# Redesigning a nanobody against ribosome hibernation promoting factor

The target is ribosome hibernation promoting factor from an unclassified candidate division Zixibacteria bacterium.

Target sequence: MQTRITARHYQLNNGIKEFAEERISSLSKFFENIIDVHIILDQERHNQIAELAVKVYGTHLRSKAKSSDMRASIDQAVEKMEQQLKKYKTRLKQKDPEKITRSKTFQMGSLEQPGSF
Starting nanobody: QVQLVESGGGLVQAGGSLRLSCAASGRTSDIIRMGWFRQAQGKEREFVATIGTLFGTKYYTNSVKGRFTISRDDATNTVYLQMNSLKPEDTAIYYCAAKTRPSGRDPNRPELYDYWGQGTQVTVSS

Predicted starting complex, target first:
Amino acid sequence: MQTRITARHYQLNNGIKEFAEERISSLSKFFENIIDVHIILDQERHNQIAELAVKVYGTHLRSKAKSSDMRASIDQAVEKMEQQLKKYKTRLKQKDPEKITRSKTFQMGSLEQPGSF
Amino acid sequence: QVQLVESGGGLVQAGGSLRLSCAASGRTSDIIRMGWFRQAQGKEREFVATIGTLFGTKYYTNSVKGRFTISRDDATNTVYLQMNSLKPEDTAIYYCAAKTRPSGRDPNRPELYDYWGQGTQVTVSS
Repeated sequence: MQTRITARHYQLNNGIKEFAEERISSLSKFFENIIDVHIILDQERHNQIAELAVKVYGTHLRSKAKSSDMRASIDQAVEKMEQQLKKYKTRLKQKDPEKITRSKTFQMGSLEQPGSF
Repeated sequence: QVQLVESGGGLVQAGGSLRLSCAASGRTSDIIRMGWFRQAQGKEREFVATIGTLFGTKYYTNSVKGRFTISRDDATNTVYLQMNSLKPEDTAIYYCAAKTRPSGRDPNRPELYDYWGQGTQVTVSS
């Protein structure tokens, strides 16, 4: 997994850097197939902005949050990403081949013919 | 539960080098950061270096920058401290520490680390 923190118009200190890294680390506990994580920390007037870009197999996910507090913005961006990763994981399970085979022989062809003879 | 075992300490002349190792075992997947602290006789335990397990982000106390290098082997859950250009003031017991709980704080504080090794003595003679 490759990871990167970028600061734009925002002075990154060790506390914020560590907080961001720790919050991003929680994603890897739940989602083993993360390829890339990039967090961008920015400031516009009175908004502190956290944007998170996560690459997984087959797709790229993005989240963004802004508030008056960078730690809160990072938390919100990570929480939004967690929800997207949960949905992504659910979609992978729905492609499970077992759903294809379960119904056809006994349930789906139930308009079929009880022993006509 | 995490167990930490240090090795590599000893007696060395000023200007010499030592490499400390710390092997982690147990619930190592909970570890988010590992580091080294040291305590000289009659002094408080002080931060030396730390490395994150995910990003590999390193922090050093100013007095060791350019002389000490921290590194980690993910496959073996082992952290190393390469100590070059050793000075008598580097004499101390060196402790390995592991952090498993997020803090959002600068990781140079020993109270943020919840697991500790028994320490290994480093003595630098003049």

Every structure and outcome described here is computed, not measured.

1. What happens when three CDR3 residues of the nanobody change together, K99R, S103M and R105I? The mutant is computed to be strongly unfavorable, and the parent stays as it was. In the parent, K99 forms a salt bridge with the target's E22, S103 makes a backbone hydrogen bond to the same residue, and R105 only skims G15 and E18. The mutant has no reliable predicted pose, so its new contacts can't be read. K99R keeps the positive charge, while R105I removes one near an acidic residue, which may hurt. The three effects can't be separated.

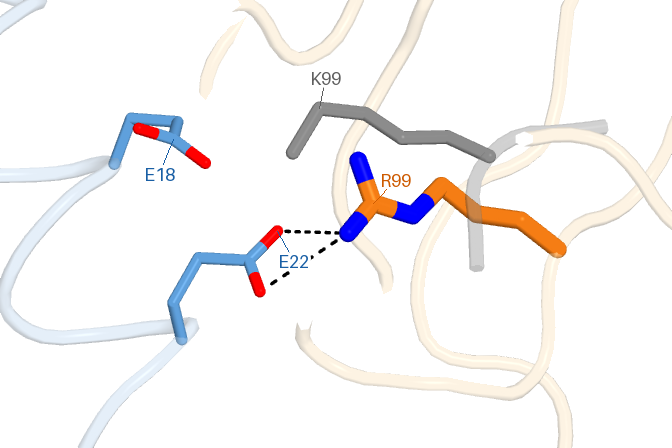
The K99R replacement near the target's E18 and E22, with the old side chain in gray, the new one in orange and the target's residues in blue. In every panel, a dashed line is a polar contact in that particular model; the text goes by what most predictions agree on, which may be fewer bonds.

2. Can the tip of CDR2 and one CDR3 position take different hydrophobic side chains, through L54M, F55L and P102I? This mutant is computed to be clearly favorable and becomes the new parent. L54 touched the target's M1 and S25; M54 also reaches T3, E21 and I24, and its backbone bonds to T3 and E21. L55 keeps F55's contacts with T3 and E21, gives up I24, and adds R4, I5, K17 and A20. I102 keeps E22 and adds S26. The whole pose shifts, and D106 loses its hydrogen bond to N14. Broader nonpolar contact probably helps, though no single replacement can claim the gain.

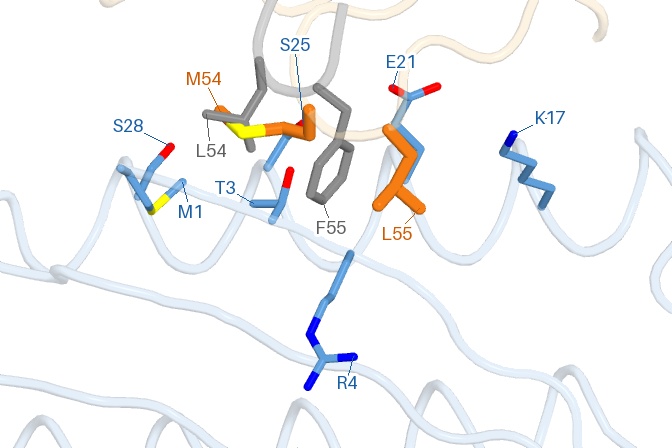
The L54M and F55L replacements beside the target's M1, T3, R4, K17, E21, S25 and S28.

3. What if CDR2 is altered at three places, with G52S, L55A and Y59F? The mutant is computed to be strongly unfavorable, so the parent is kept. In that parent, L55 sits against T3, R4, I5, K17, A20 and E21 of the target. Y59 uses its side chain to hydrogen-bond to the backbone of N14, and G52 makes only slight contact with E21. No dependable pose is predicted for the mutant. Alanine is much smaller than leucine and phenylalanine lacks tyrosine's hydroxyl, so lost contact and a lost hydrogen bond are both plausible causes.

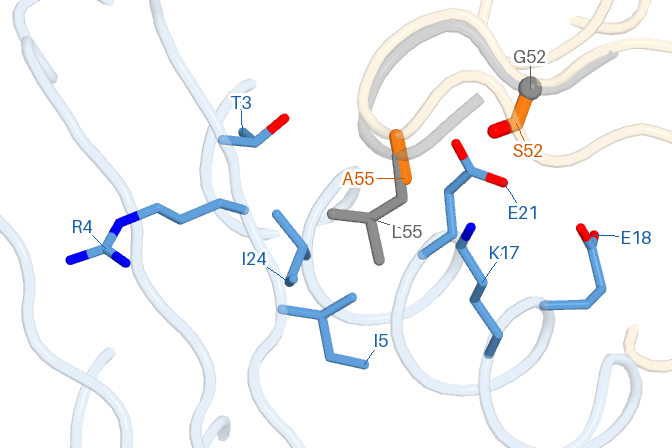
The G52S and L55A replacements, laid onto the earlier design's pose, near the target's T3, R4, I5, K17, E18, E21 and I24.

4. What does an acidic residue do at the end of CDR2, in the single replacement Y59D? It is computed to be clearly favorable, and the mutant becomes the parent. This is surprising on charge alone: Y59 contacted the target's N14 and E18, whereas D59 leaves N14 and lies close to E18, which is also negative. Elsewhere, the side chain of the binder's S103 gains a hydrogen bond to E22, and P107 now rests against E18. Whether those changes account for the gain is unclear; the contacts at position 59 don't.

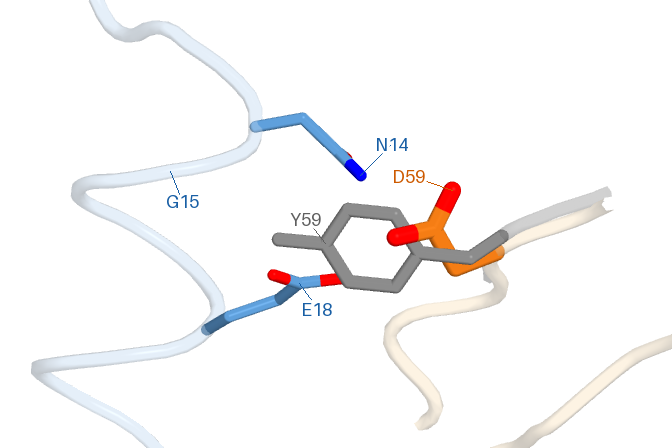
The Y59D replacement near the target's N14, G15 and E18.

5. Can the CDR2 glycine at position 56 become proline, G56P? Computed on its own, this replacement is strongly unfavorable, and the parent doesn't change. G56 offers the target's E21 a backbone hydrogen bond. Proline has no backbone N–H and is far more rigid than glycine, so it probably disturbs the local loop. The model finds no trustworthy pose for the mutant.

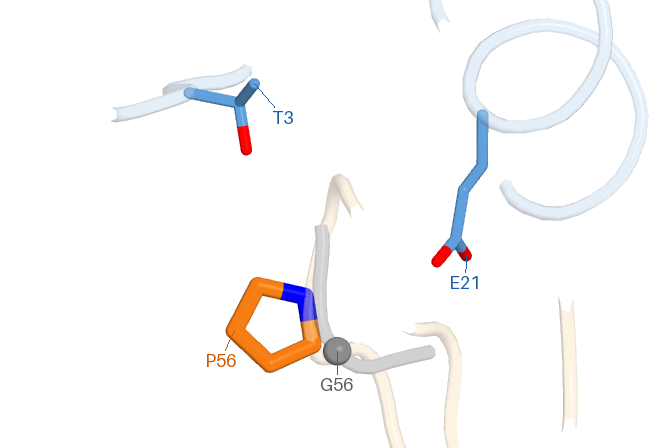
The G56P replacement near the target's T3 and E21.

6. How does the interface respond to G52A and T57F in CDR2 together with N108K in CDR3? The combination is computed to be strongly unfavorable, leaving the parent in place. The parent's T57 lies against the target's K17 and E18 and hydrogen-bonds to E21 through both backbone and side chain. G52 and N108 are peripheral, grazing E21 and E18. Phenylalanine can't replace threonine's side-chain hydrogen bond and is much larger, which may contribute, but the mutant has no confident predicted placement and the three replacements remain entangled.

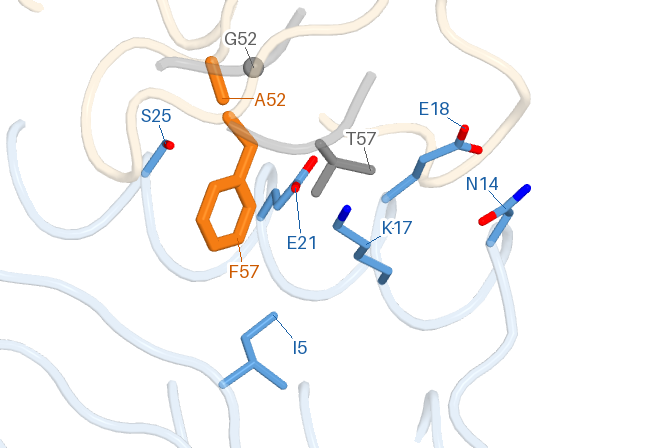
The G52A and T57F replacements near the target's I5, N14, K17, E18, E21 and S25.

7. Is histidine an acceptable substitute for the CDR3 proline, in P107H? The mutant is computed to be unfavorable, so the parent carries on. Both P107 and H107 rest against the target's E18, so the direct contact looks unchanged. Further away, the binder's R33 loses its salt bridge with E18, and L55 loses its contact with I24. These losses accompany the worse prediction without proving its cause.

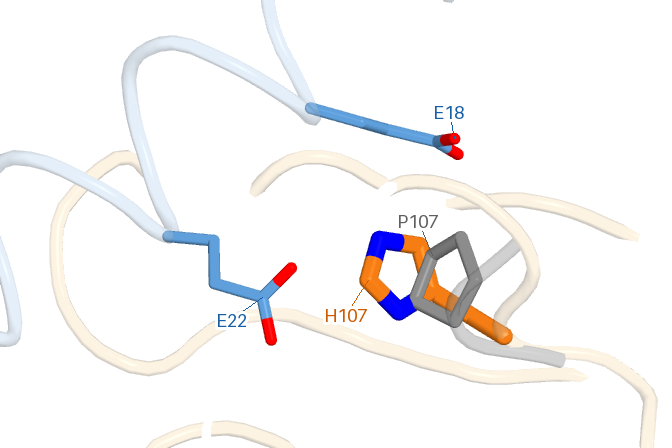
The P107H replacement near the target's E18 and E22.

8. What follows from R33G in CDR1, combined with R105K and N108Y in CDR3? This mutant is computed to be strongly unfavorable, and the parent is retained. R33 makes salt bridges with the target's E18 and E21, while R105 and N108 have only marginal contact, with E22 and E18 respectively. Glycine has no charged side chain, so losing those salt bridges is a likely contributor. Still, the pose is too uncertain to show what the other two replacements do.

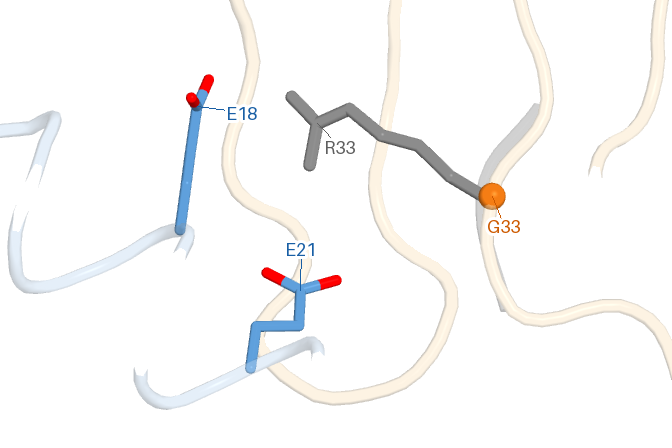
The R33G replacement near the target's E18 and E21.

9. Could a large aromatic side chain serve at position 57 of CDR2, in T57W? The change is computed to be neutral, neither favorable nor unfavorable, and the parent is kept. W57 retains contact with the target's K17 and E18, adds N14, and hydrogen-bonds through its side chain to E21 and to the backbone of K17. In exchange, the backbone bonds from G56 to E21 and from K58 to N14 disappear. Gains and losses may roughly cancel.

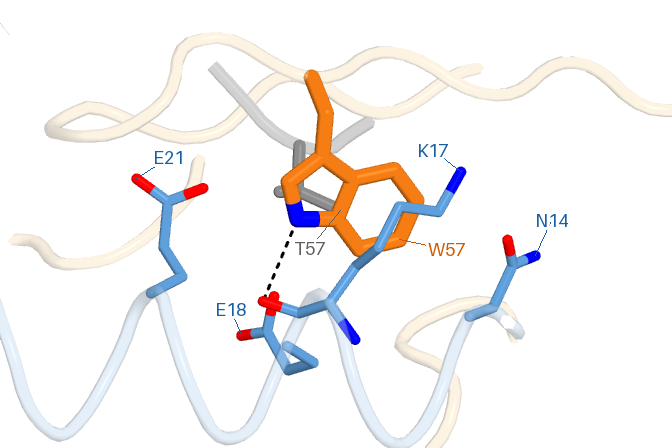
The T57W replacement near the target's N14, K17, E18 and E21.

10. What if M54I is joined by two returns to starting residues, D59Y and I102P? The mutant is computed to be unfavorable, and the parent holds. M54 touches the target's M1, E21, I24 and S25 and forms backbone bonds to T3 and E21; I54 keeps only S25. Y59 regains contact with N14 and hydrogen-bonds to E18, but P102 merely grazes E22, where I102 also touched S26. The pose shifts as well. Reduced nonpolar contact at 54 and 102 is a reasonable suspicion, not an isolated cause.

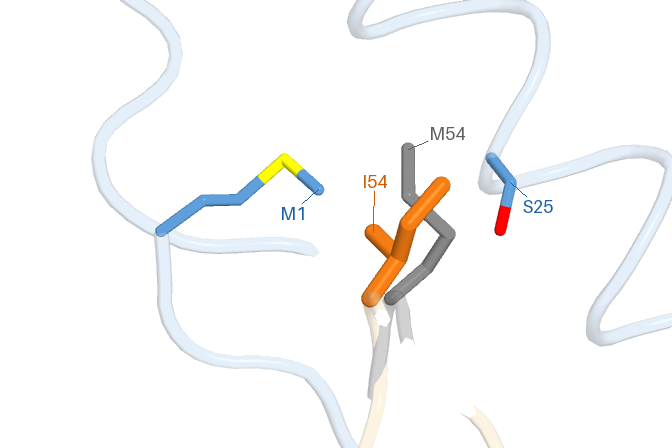
The M54I replacement near the target's M1 and S25, with the old binder laid onto the new pose.

11. Do larger side chains fit at G52Q and T53F in CDR2, with K99Y in CDR3? Together they are computed to be strongly unfavorable, and the parent remains. G52 and T53 have only slight contact with the target's E21, but K99 holds a salt bridge with E22. Tyrosine doesn't carry lysine's positive charge, so that attraction is probably lost. No secure pose emerges, and the added bulk at 52 and 53 could matter too.

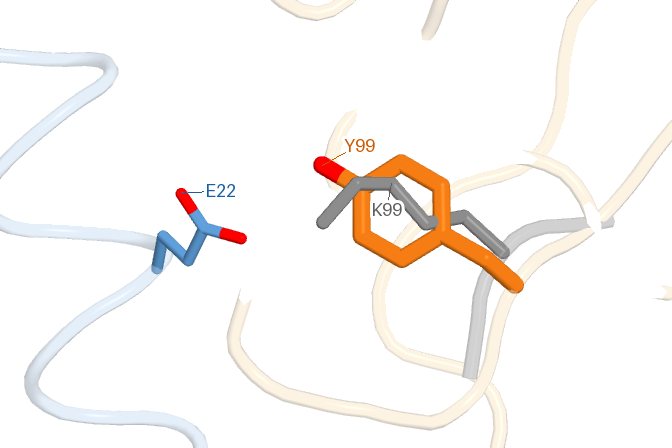
The K99Y replacement, laid onto the earlier design's pose, near the target's E22.

12. How much depends on the side chain at position 55 of CDR2, tested by L55G alone? The mutant is computed to be strongly unfavorable, and the parent is unchanged. L55 touches the target's T3, R4, I5, K17, E21 and I24, and its backbone bonds to E21. Glycine has no side chain to fill that space, so the loss of nonpolar contact likely explains much of the result. The model no longer places the binder with confidence.

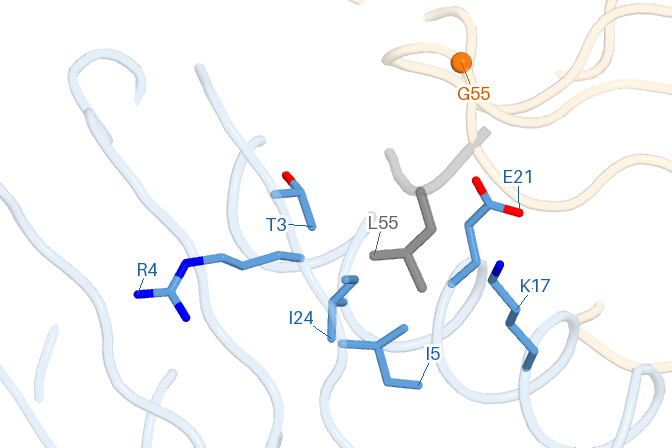
The L55G replacement, laid onto the earlier design's pose, near the target's T3, R4, I5, K17, E21 and I24.

13. What if the same leucine becomes the larger, aromatic phenylalanine, L55F? This is computed to be unfavorable, so the parent keeps its leucine. F55 preserves every listed contact of L55, including the backbone bond to E21, and adds the target's A20 and I39. More contacts don't bring a better prediction here. The ring's extra size may suit the site less well, but the contacts alone don't show why.

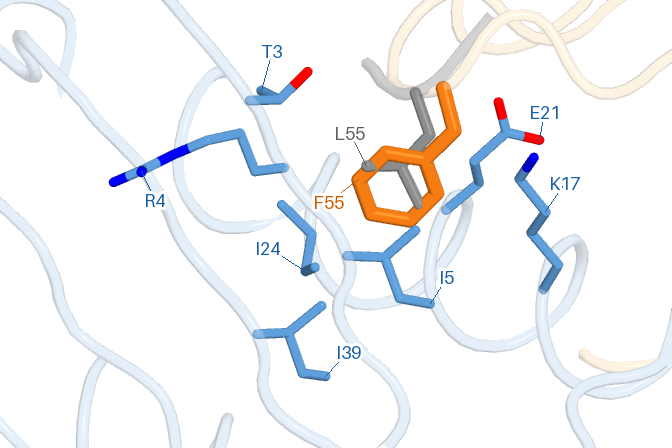
The L55F replacement near the target's T3, R4, I5, K17, E21, I24 and I39.

14. Can a tyrosine replace the proline at CDR3 position 107, P107Y? The mutant is computed to be unfavorable, and the parent stands. Y107 keeps the contact with the target's E18 and extends to E22, while M54, over in CDR2, loses I24. The larger side chain gains local contact without improving the prediction, and the contact changes give no clear reason.

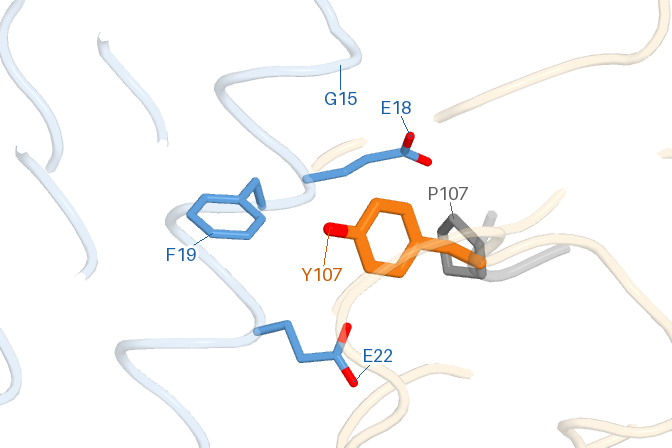
The P107Y replacement near the target's G15, E18, F19 and E22.

15. What do M54L and D59Y in CDR2 do alongside R101K in CDR3? The trio is computed to be unfavorable, and the parent is kept. L54 preserves all of M54's contacts and adds the target's T3. Y59 recovers N14, including a side-chain hydrogen bond to its backbone. K101 loses R101's slight contact with E22. Elsewhere, T57 loses its backbone bond to E21 and S103 its side-chain bond to E22. Those lost polar contacts may matter, but the responsible replacement is unknown.

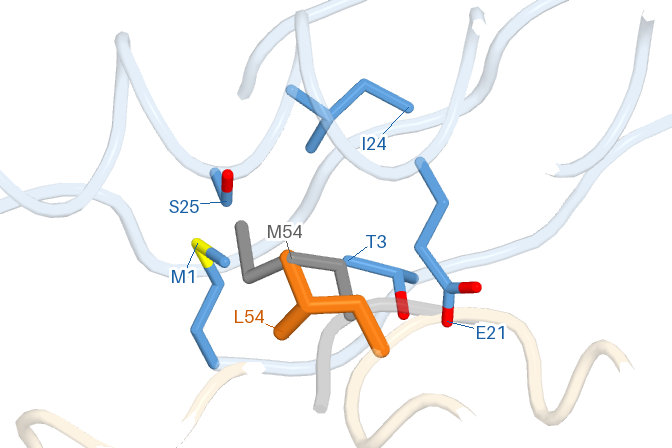
The M54L replacement near the target's M1, T3, E21, I24 and S25.

16. Is there room for G56S and T57I in CDR2 together with I102T in CDR3? This mutant is computed to be unfavorable, leaving the parent as before. S56 retains the backbone bond to the target's E21. I57 gains nonpolar contact with E21 but gives up threonine's side-chain hydrogen bond to it. T102 keeps E22 and loses S26, and G104 loses its backbone bond to E22. Threonine is more polar than isoleucine, which may weaken position 102, though the effects are combined.

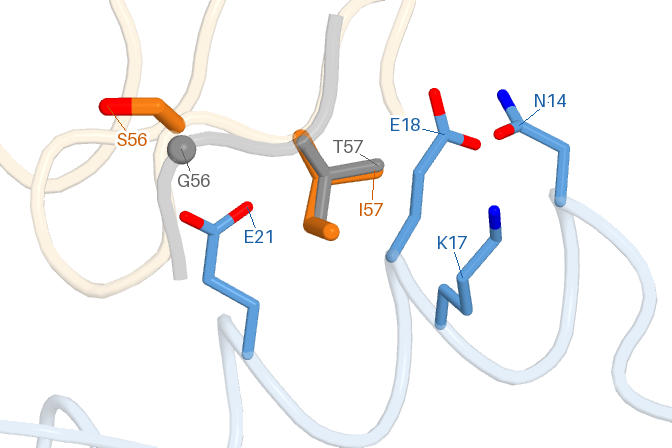
The G56S and T57I replacements near the target's N14, K17, E18 and E21.

17. Can three hydrophobic replacements, I32L in CDR1 with L55V and T57I in CDR2, work together? They are computed to be strongly unfavorable, and the parent survives. I32 lies against the target's E22 and S25, L55 covers its broad patch from T3 to I24, and T57 bonds to E21. Valine is shorter than leucine and may fill that patch less completely. With no reliable pose for the mutant, the contributions of the three can't be divided.

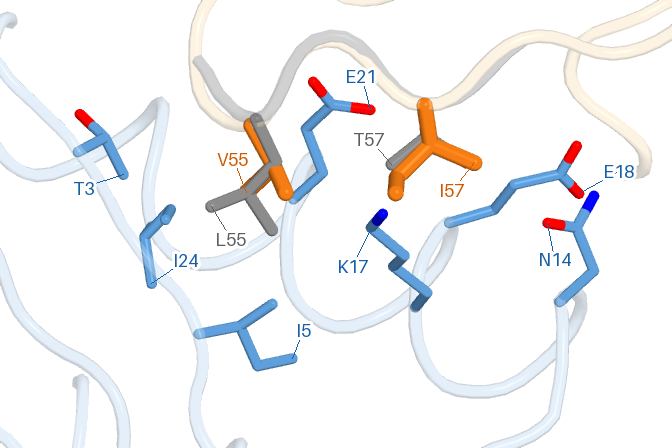
The L55V and T57I replacements, laid onto the earlier design's pose, near the target's T3, I5, N14, K17, E18, E21 and I24.

18. What comes of S29R in CDR1, T57V in CDR2 and N108T in CDR3? The mutant is computed to be clearly favorable and becomes the parent. S29 had no lasting contact; R29 lies against the target's E32, and its side chain hydrogen-bonds to the backbone of S28. V57 loses threonine's side-chain bond to E21 but keeps the backbone bond and adds nonpolar contact there. T108 loses N108's slight touch on E18, and R33 gives up its salt bridge with E18. Arginine's positive charge near E32 plausibly helps, but the gain belongs to the set.

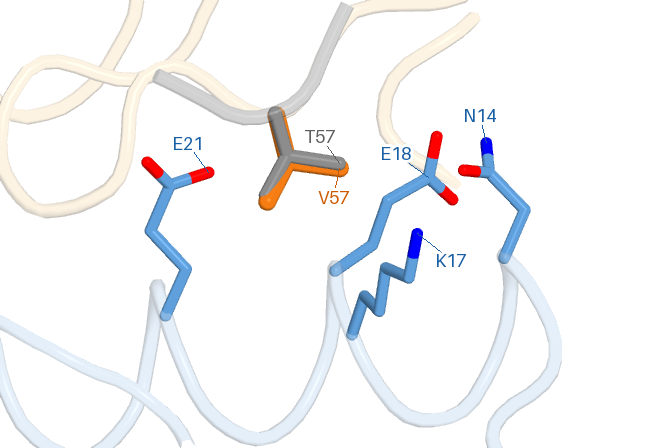
The T57V replacement near the target's N14, K17, E18 and E21.

The last mutant is the best design overall, computed to be strongly favorable relative to the starting nanobody. It carries S29R, L54M, F55L, T57V, Y59D, P102I and N108T.

Final nanobody: QVQLVESGGGLVQAGGSLRLSCAASGRTRDIIRMGWFRQAQGKEREFVATIGTMLGVKDYTNSVKGRFTISRDDATNTVYLQMNSLKPEDTAIYYCAAKTRISGRDPTRPELYDYWGQGTQVTVSS

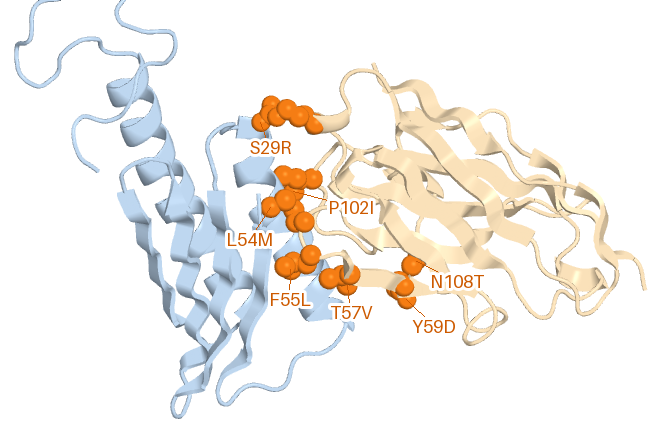
The whole final complex, with the target in pale blue, the binder in pale orange and the side chains that differ from the start as orange spheres.

What does this target want from a binder? The predictions favor a nonpolar CDR2 tip set among positive charges that meet the target's acidic residues E18, E21, E22 and E32. Position 55 is the clearest case: leucine is preferred, phenylalanine is worse and glycine much worse when tested alone, and mutants containing alanine or valine there also fail. Methionine at 54 and isoleucine at 102 appear in the best design, but their alternatives were tried only in combinations.

For charge, the predictions favor keeping R33 and K99 and having arginine at 29, again with evidence from combined edits. Even K99R came in a failing set, so matching charge may not be enough. Charge isn't the whole story either: aspartate at 59 beats tyrosine when tested alone, despite sitting near E18.

The loop's shape deserves equal care. Avoid proline at 56, and keep proline at 107, where histidine and tyrosine are each unfavorable alone. Leaving glycine at 52 is the cautious choice, since every mutant that changed it lost its confident pose. Position 57 is more tolerant: tryptophan is neutral, and valine belongs to the best design. Above all, a longer list of contacts doesn't guarantee a better prediction, as L55F and P107Y show.